Changing a nanobody against a VOC domain-containing protein

The target is a VOC domain-containing protein from the Rhizobium/Agrobacterium group, with the sequence MAFESILAGIAVADMQRARVWYSAFFDREPDRVPMATDMEWDFPGGSTVQVFKDEDRAGSSSATLVPDDLDAELARLAELGHQPKERSSGKFEVAIFEDMDGNRLVLAEPA

The starting nanobody, numbered sequentially along its chain, is QVQLQESGGGLVQAGGSLRLSCAASGNTLRTYNSGWYRQAPGKEREFVAAINKFSSTAYADSVKGRFTISRDNAKNTVYLQMNSLKPEDTAVYYCASREQQYWGQGTQVTVSS

Every structure and binding verdict here comes from computation, and none from experiment.

1. What does F54W + T57R do to the starting design? The predicted effect is strongly negative. In CDR2, F54 lies against target S23 and the D27, R28 and E29 loop, while T57 only grazes target Q16 and V20. Both replacements are larger and may crowd the surface, but the candidate cannot be placed reliably, so its contacts are unknown.

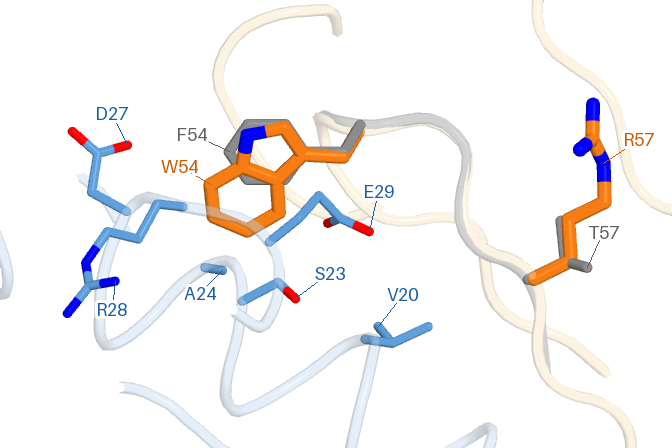
F54W + T57R overlaid on the earlier pose near target S23 and D27 to E29, with old side chains gray, new ones orange and target residues blue. In every panel, a dashed line is a polar contact in that particular model; the description keeps to bonds found in a majority of the models.

2. How does A58Y + E99T fare? It ranks far worse, with no dependable binding position. A58 in CDR2 fits against target Q16 and R17, where a tyrosine ring may lack room. In CDR3, a short threonine might not reach target G81 and H82 as E99 does.

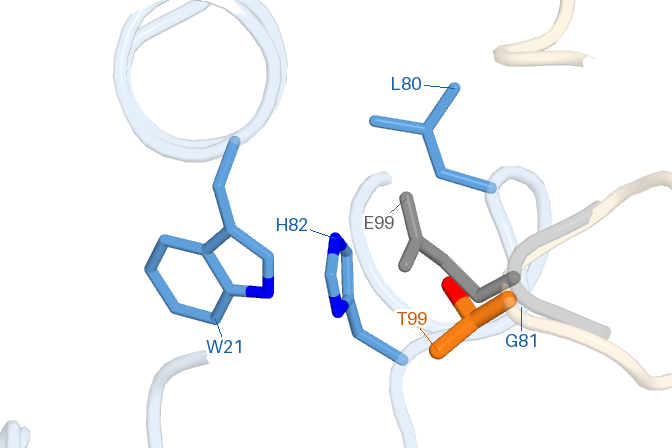
E99T overlaid on the earlier pose near target W21, G81 and H82.

3. What about T31F + S56W? The modelled interface deteriorates sharply. T31 in CDR1 only brushes target L80, while S56 in CDR2 hydrogen-bonds to target E29. Two bulky rings replace small hydroxyl side chains, but without a trustworthy complex the loss cannot be traced to either.

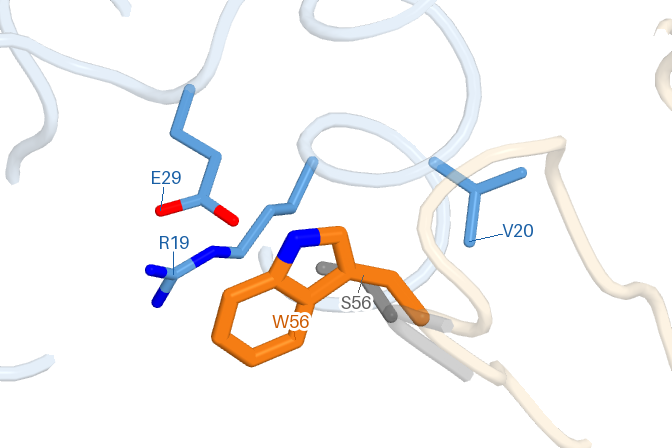
S56W beside target R19, V20 and E29.

4. Where does N52F + Q101H rank? Far worse, and its placement is uncertain. N52 in CDR2 rests on target V20 and hydrogen-bonds to its backbone, a bond phenylalanine's side chain cannot make. Q101 in CDR3 merely skims target G81 and Q83, so position 52 seems the likelier cause.

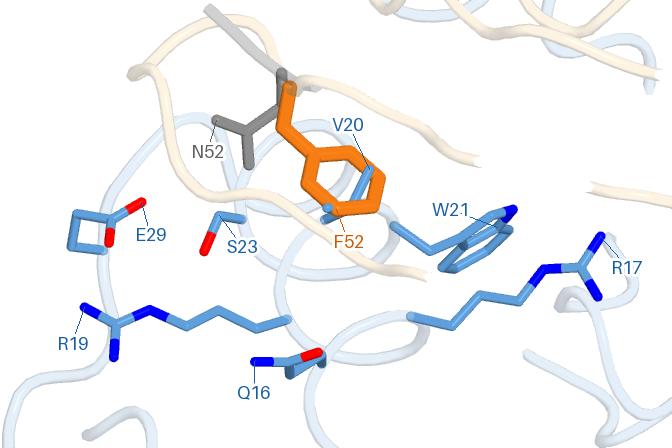
N52F overlaid on the earlier pose near target V20, W21 and S23.

5. How does A58L + R98W compare? It is predicted to bind much more weakly, with no clear docking position. R98 in CDR3 forms a salt bridge with target E79, hydrogen-bonds to the backbone of A78 and E79, and touches L80 and G81. Tryptophan gives up that charge pairing, while leucine adds bulk beside target Q16 and R17.

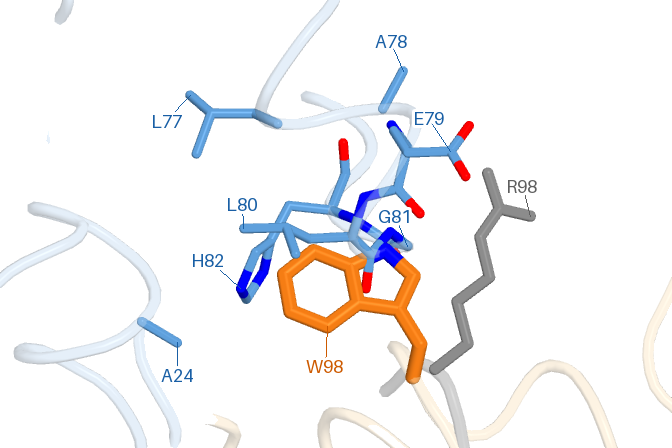
R98W overlaid on the earlier pose near target A78 to G81.

6. What follows from F54N + S56I? The candidate is far inferior by the score and finds no convincing position. Asparagine removes the broad ring lying along the target's D27 to E29 loop, and isoleucine removes the hydroxyl that bonds to target E29. Either could undermine CDR2.

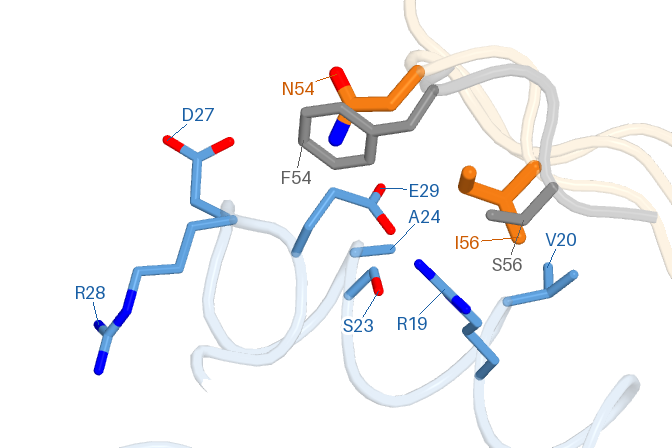
F54N + S56I beside target S23 and D27 to E29.

7. What does Y32F + I51V + E99L do? The predicted effect is strongly negative, and the complex is unresolved. Y32 in CDR1 touches target L80 and hydrogen-bonds to E79 through a hydroxyl that phenylalanine lacks. I51 in CDR2 hardly meets target V20, and leucine removes the charge beside target H82. Their individual effects cannot be separated.

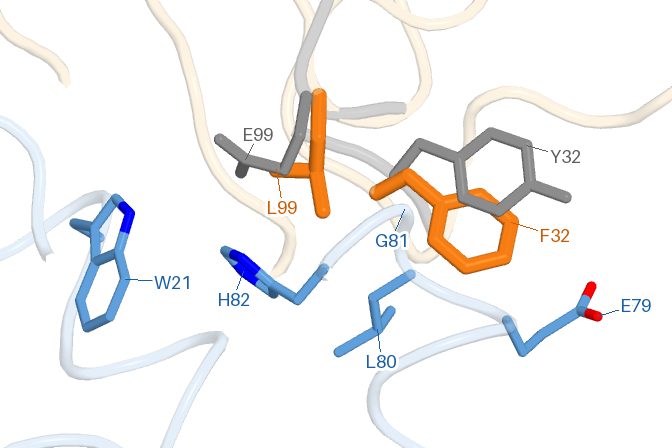
E99L + Y32F overlaid on the earlier pose near target E79 to H82.

8. How does T31K + Q101L fare? The modelled interface improves, and this becomes the working design. L101 settles against target G81, which glutamine only skimmed; a nonpolar side chain plausibly suits the exposed backbone at a glycine. K31, like threonine, just brushes target L80. Elsewhere, Y32 gains close contact with target E79, R98 loses its bond to target A78, and R98 and E99 both leave G81.

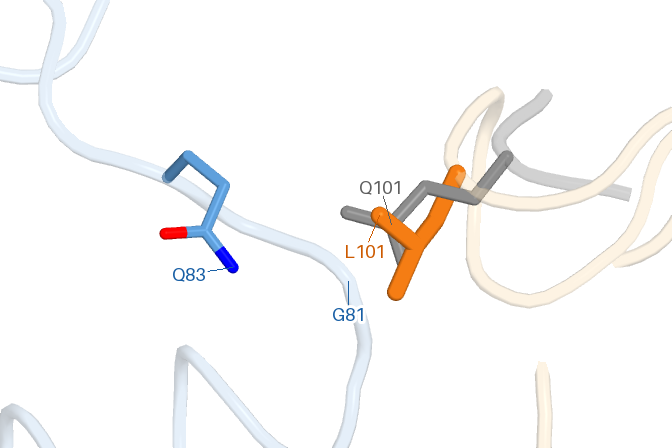
Q101L beside target G81 and Q83.

9. What about N52F + F54R + R98K? It ranks far worse than the working design and has no reliable placement. Lysine keeps the positive charge facing target E79, but CDR2 gives up both the N52 bond to the backbone of target V20 and the F54 ring. Those less conservative changes are the likelier explanation.

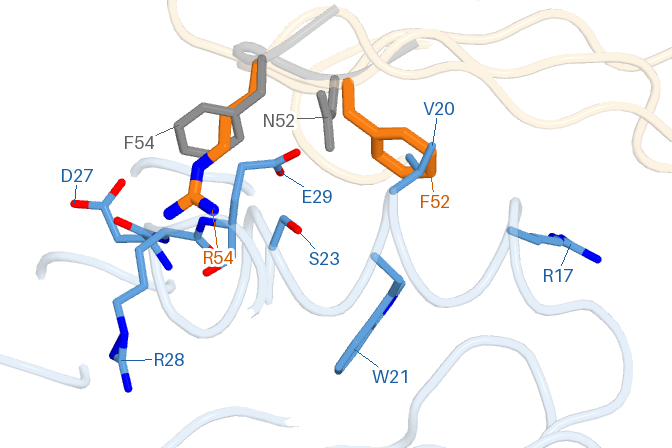
N52F + F54R overlaid on the earlier pose near target V20, S23 and D27 to E29.

10. What does N33V + R98G + E99Y bring? The candidate is predicted to bind more tightly, and all three changes carry forward. In CDR1, V33 trades a hydrogen bond to the backbone of target V20 for nonpolar contact with that residue. Y99 keeps glutamate's contact and hydrogen bond with target H82, and also reaches W21. G98 only grazes target L80 and G81, giving up arginine's salt bridge and backbone bond to E79, and Y32 lets go of E79 too. The new hydrophobic and aromatic contacts apparently outweigh these polar losses, though no single change can be credited.

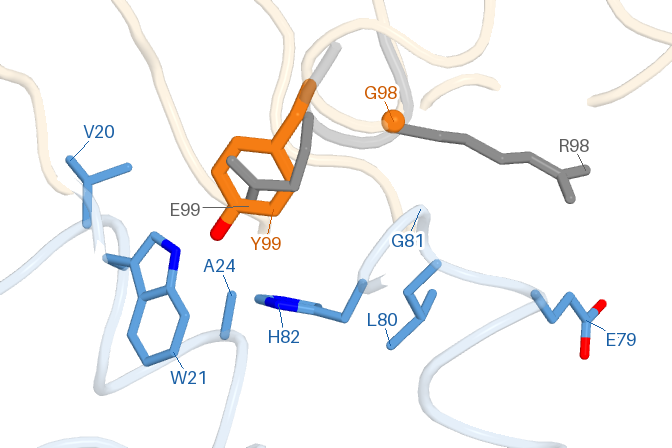
E99Y + R98G beside target W21 and E79 to H82.

11. Where does F54T + T57H rank? Far worse, without a credible complex. Threonine is probably too small to cover target S23 and the D27 to E29 loop as phenylalanine does. Histidine also adds bulk at a position that only grazed target Q16 and V20.

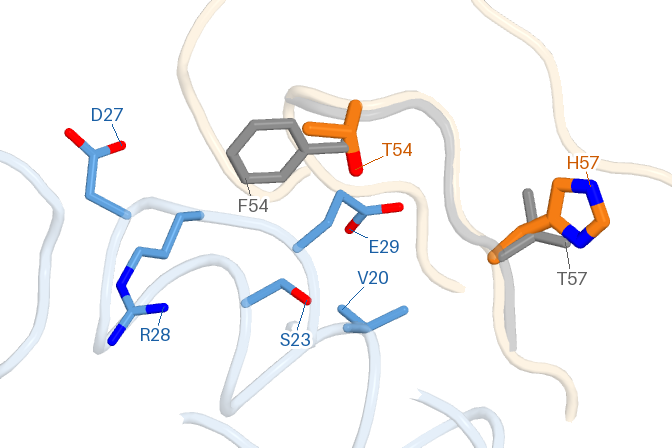
F54T + T57H overlaid on the earlier pose near target V20, S23 and D27 to E29.

12. How does S56P + Y99F compare? It is inferior by the score. S56 now rests against target R19, and proline does likewise. F99 keeps target W21 and H82 and adds A24, but loses the hydrogen bond to H82. That loss might matter, or proline might strain the CDR2 backbone; this pair alone cannot tell us.

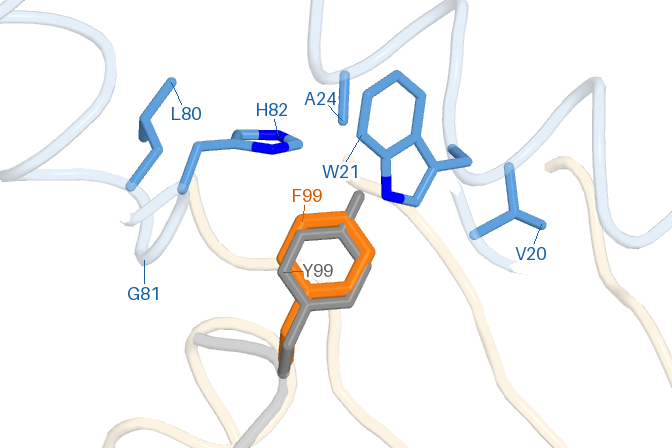
Y99F beside target W21, A24 and H82.

13. What happens with F54E + A58Y? The modelled interface deteriorates greatly, and no position is dependable. Glutamate would put a negative charge where the ring lay against acidic target D27 and E29, inviting repulsion. Tyrosine may again be too large beside target Q16 and R17.

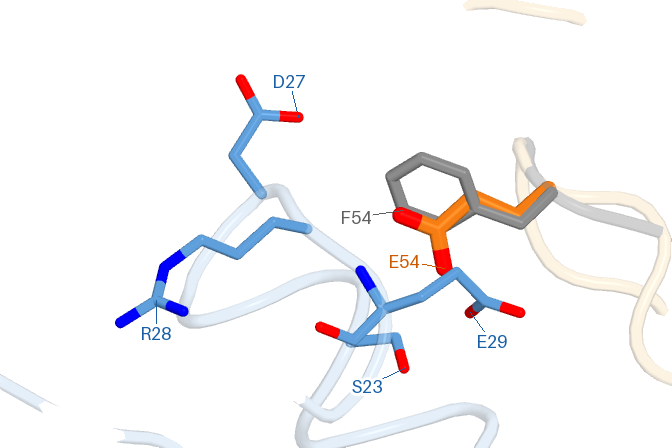
F54E overlaid on the earlier pose near target S23 and D27 to E29.

14. And A50M + F54Y + S56R? The predicted effect is strongly negative, leaving the arrangement uncertain. All three changes enlarge CDR2. Methionine replaces an alanine that scarcely meets target V20, tyrosine adds a hydroxyl to the ring at 54, and arginine brings a like charge toward target R19. Crowding or repulsion could be responsible.

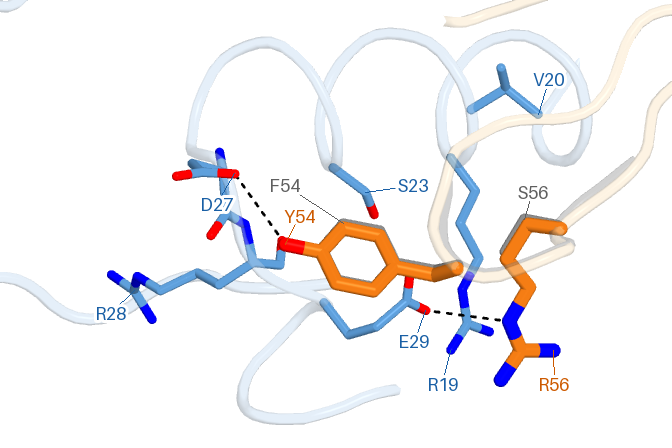
F54Y + S56R beside target R19, S23 and D27 to E29.

15. How does R30S + Y99V + L101Q fare? It ranks worse. Position 30 in CDR1 has no lasting target contact before or after. V99 still meets target W21 and H82, but has neither a ring nor the hydrogen bond to H82, and Q101 touches target Q83 instead of G81. Less nonpolar coverage from CDR3 is a reasonable explanation.

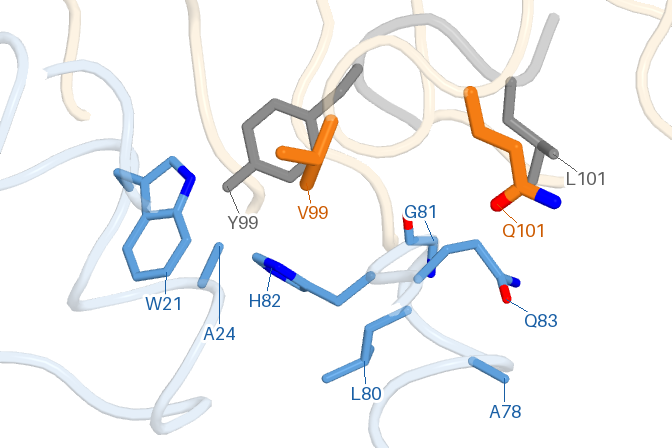
Y99V + L101Q beside target W21 and G81 to Q83.

16. What does F54H + L101T do? The candidate is predicted to bind far more weakly and cannot be confidently placed. Histidine offers the target's D27 to E29 loop a smaller, more polar ring, and threonine shortens the side chain against target G81. Since position 101 keeps a defined complex with either glutamine or leucine, suspicion falls mainly on 54.

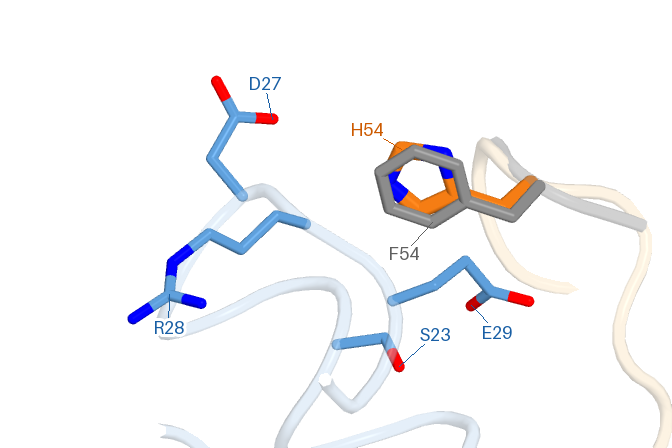
F54H overlaid on the earlier pose near target S23 and D27 to E29.

17. What about S56Y + Y99F? It is superior by the score and becomes the working design. Where serine met only target R19, Y56 spreads across R19, S23, E29 and P30, and its hydroxyl can account for a hydrogen bond to E29. The binder's N52 gains a bond to target S23. F99 stays against target W21 and H82 without the hydrogen bond. Candidate 12 differs only in having proline at 56, so tyrosine is the better of those two, probably because it bridges the target's helix and loop.

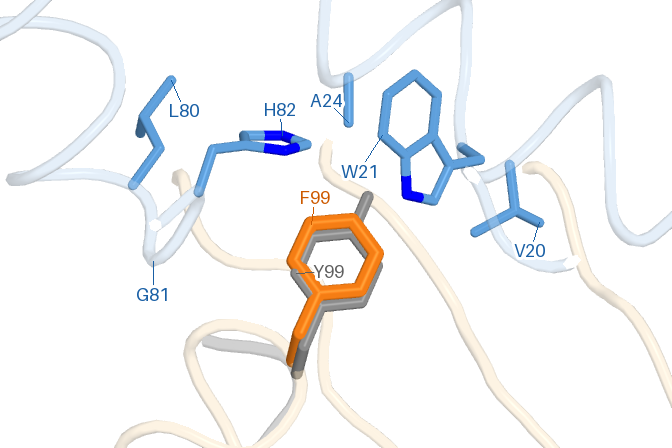
Y99F beside target W21, A24 and H82.

18. Where does N27S + Y56D + G98R rank? Far worse, with no trustworthy placement. The binder's N27 in CDR1 has no persistent target contact. Aspartate removes the broad ring at 56 and brings negative charge toward target E29. Arginine at 98 was accommodated near target E79 earlier, so position 56 is the stronger suspect, although CDR3 has since changed.

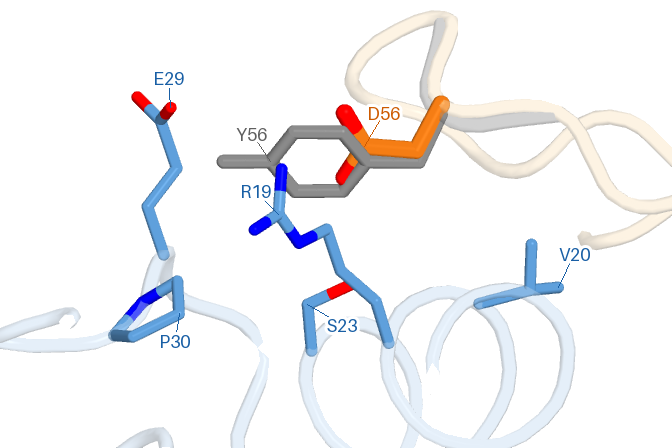
Y56D overlaid on the earlier pose near target R19, S23, E29 and P30.

19. How does Y56S + G98Q compare? The modelled interface deteriorates sharply. S56 touches and hydrogen-bonds to target R19, but loses S23, E29 and P30. Q98 bonds to the backbone of target E79 and leans on L80, while Y32 regains contact with E79. However, K31, which by now forms a salt bridge with target E79 and lies against L80, loses both. Glutamine may displace it, and the new bonds apparently do not repay the losses at these two sites.

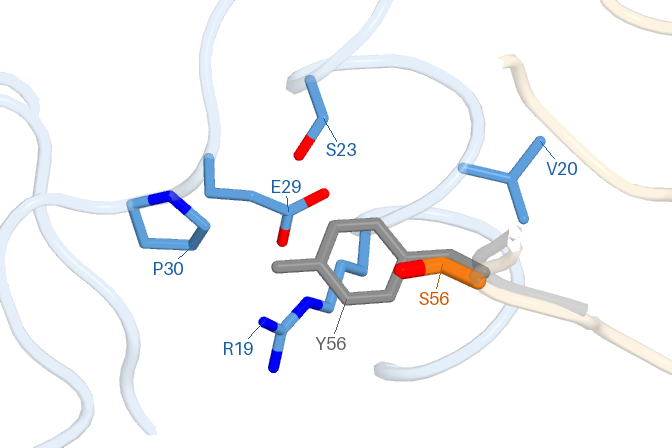
Y56S beside target R19, S23, E29 and P30.

The best design overall is candidate 17, with the sequence QVQLQESGGGLVQAGGSLRLSCAASGNTLRKYVSGWYRQAPGKEREFVAAINKFSYTAYADSVKGRFTISRDNAKNTVYLQMNSLKPEDTAVYYCASGFQLYWGQGTQVTVSS

It carries T31K + N33V + S56Y + R98G + E99F + Q101L, ranks far better than the start and has a confidently predicted interface.

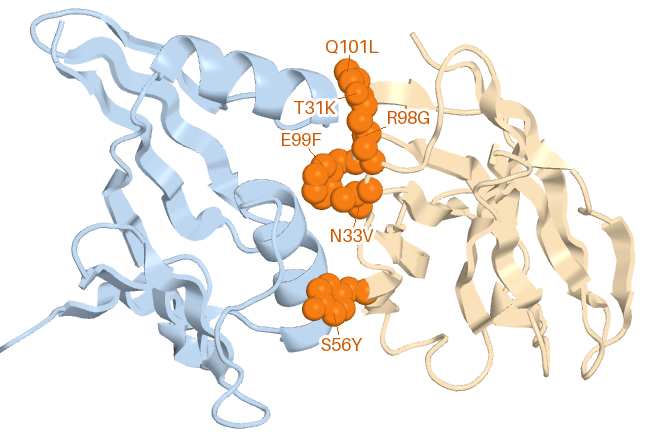
The final complex, with the target pale blue, the binder pale orange and side chains that differ from the start as orange spheres.

The predictions favor a binder whose CDR2 covers the target's R19 to S23 helix face and D27 to P30 loop with aromatic rings: phenylalanine at 54 and tyrosine at 56. Beside them, N52 supplies hydrogen bonds to target V20 and S23, and K53 pairs with target D27. Nonpolar V33 suits target V20, while small A58 and framework F47 meet target R17. Framework K64 pairs with target D14, although the binder's D61 remains a nearby like charge.

On the other side of the site, the predictions favor an aromatic residue at 99 against target W21 and H82, leucine at 101 against target G81, and Y32 against target L80. Lysine at 31 serves target E79, perhaps helped by the room glycine leaves at 98.

They argue against replacing F54, adding bulk at 52 or 58, or putting proline or a charged residue at 56. Each of these was tried alongside other changes, so the warnings are inferences, with the most consistent evidence at position 54.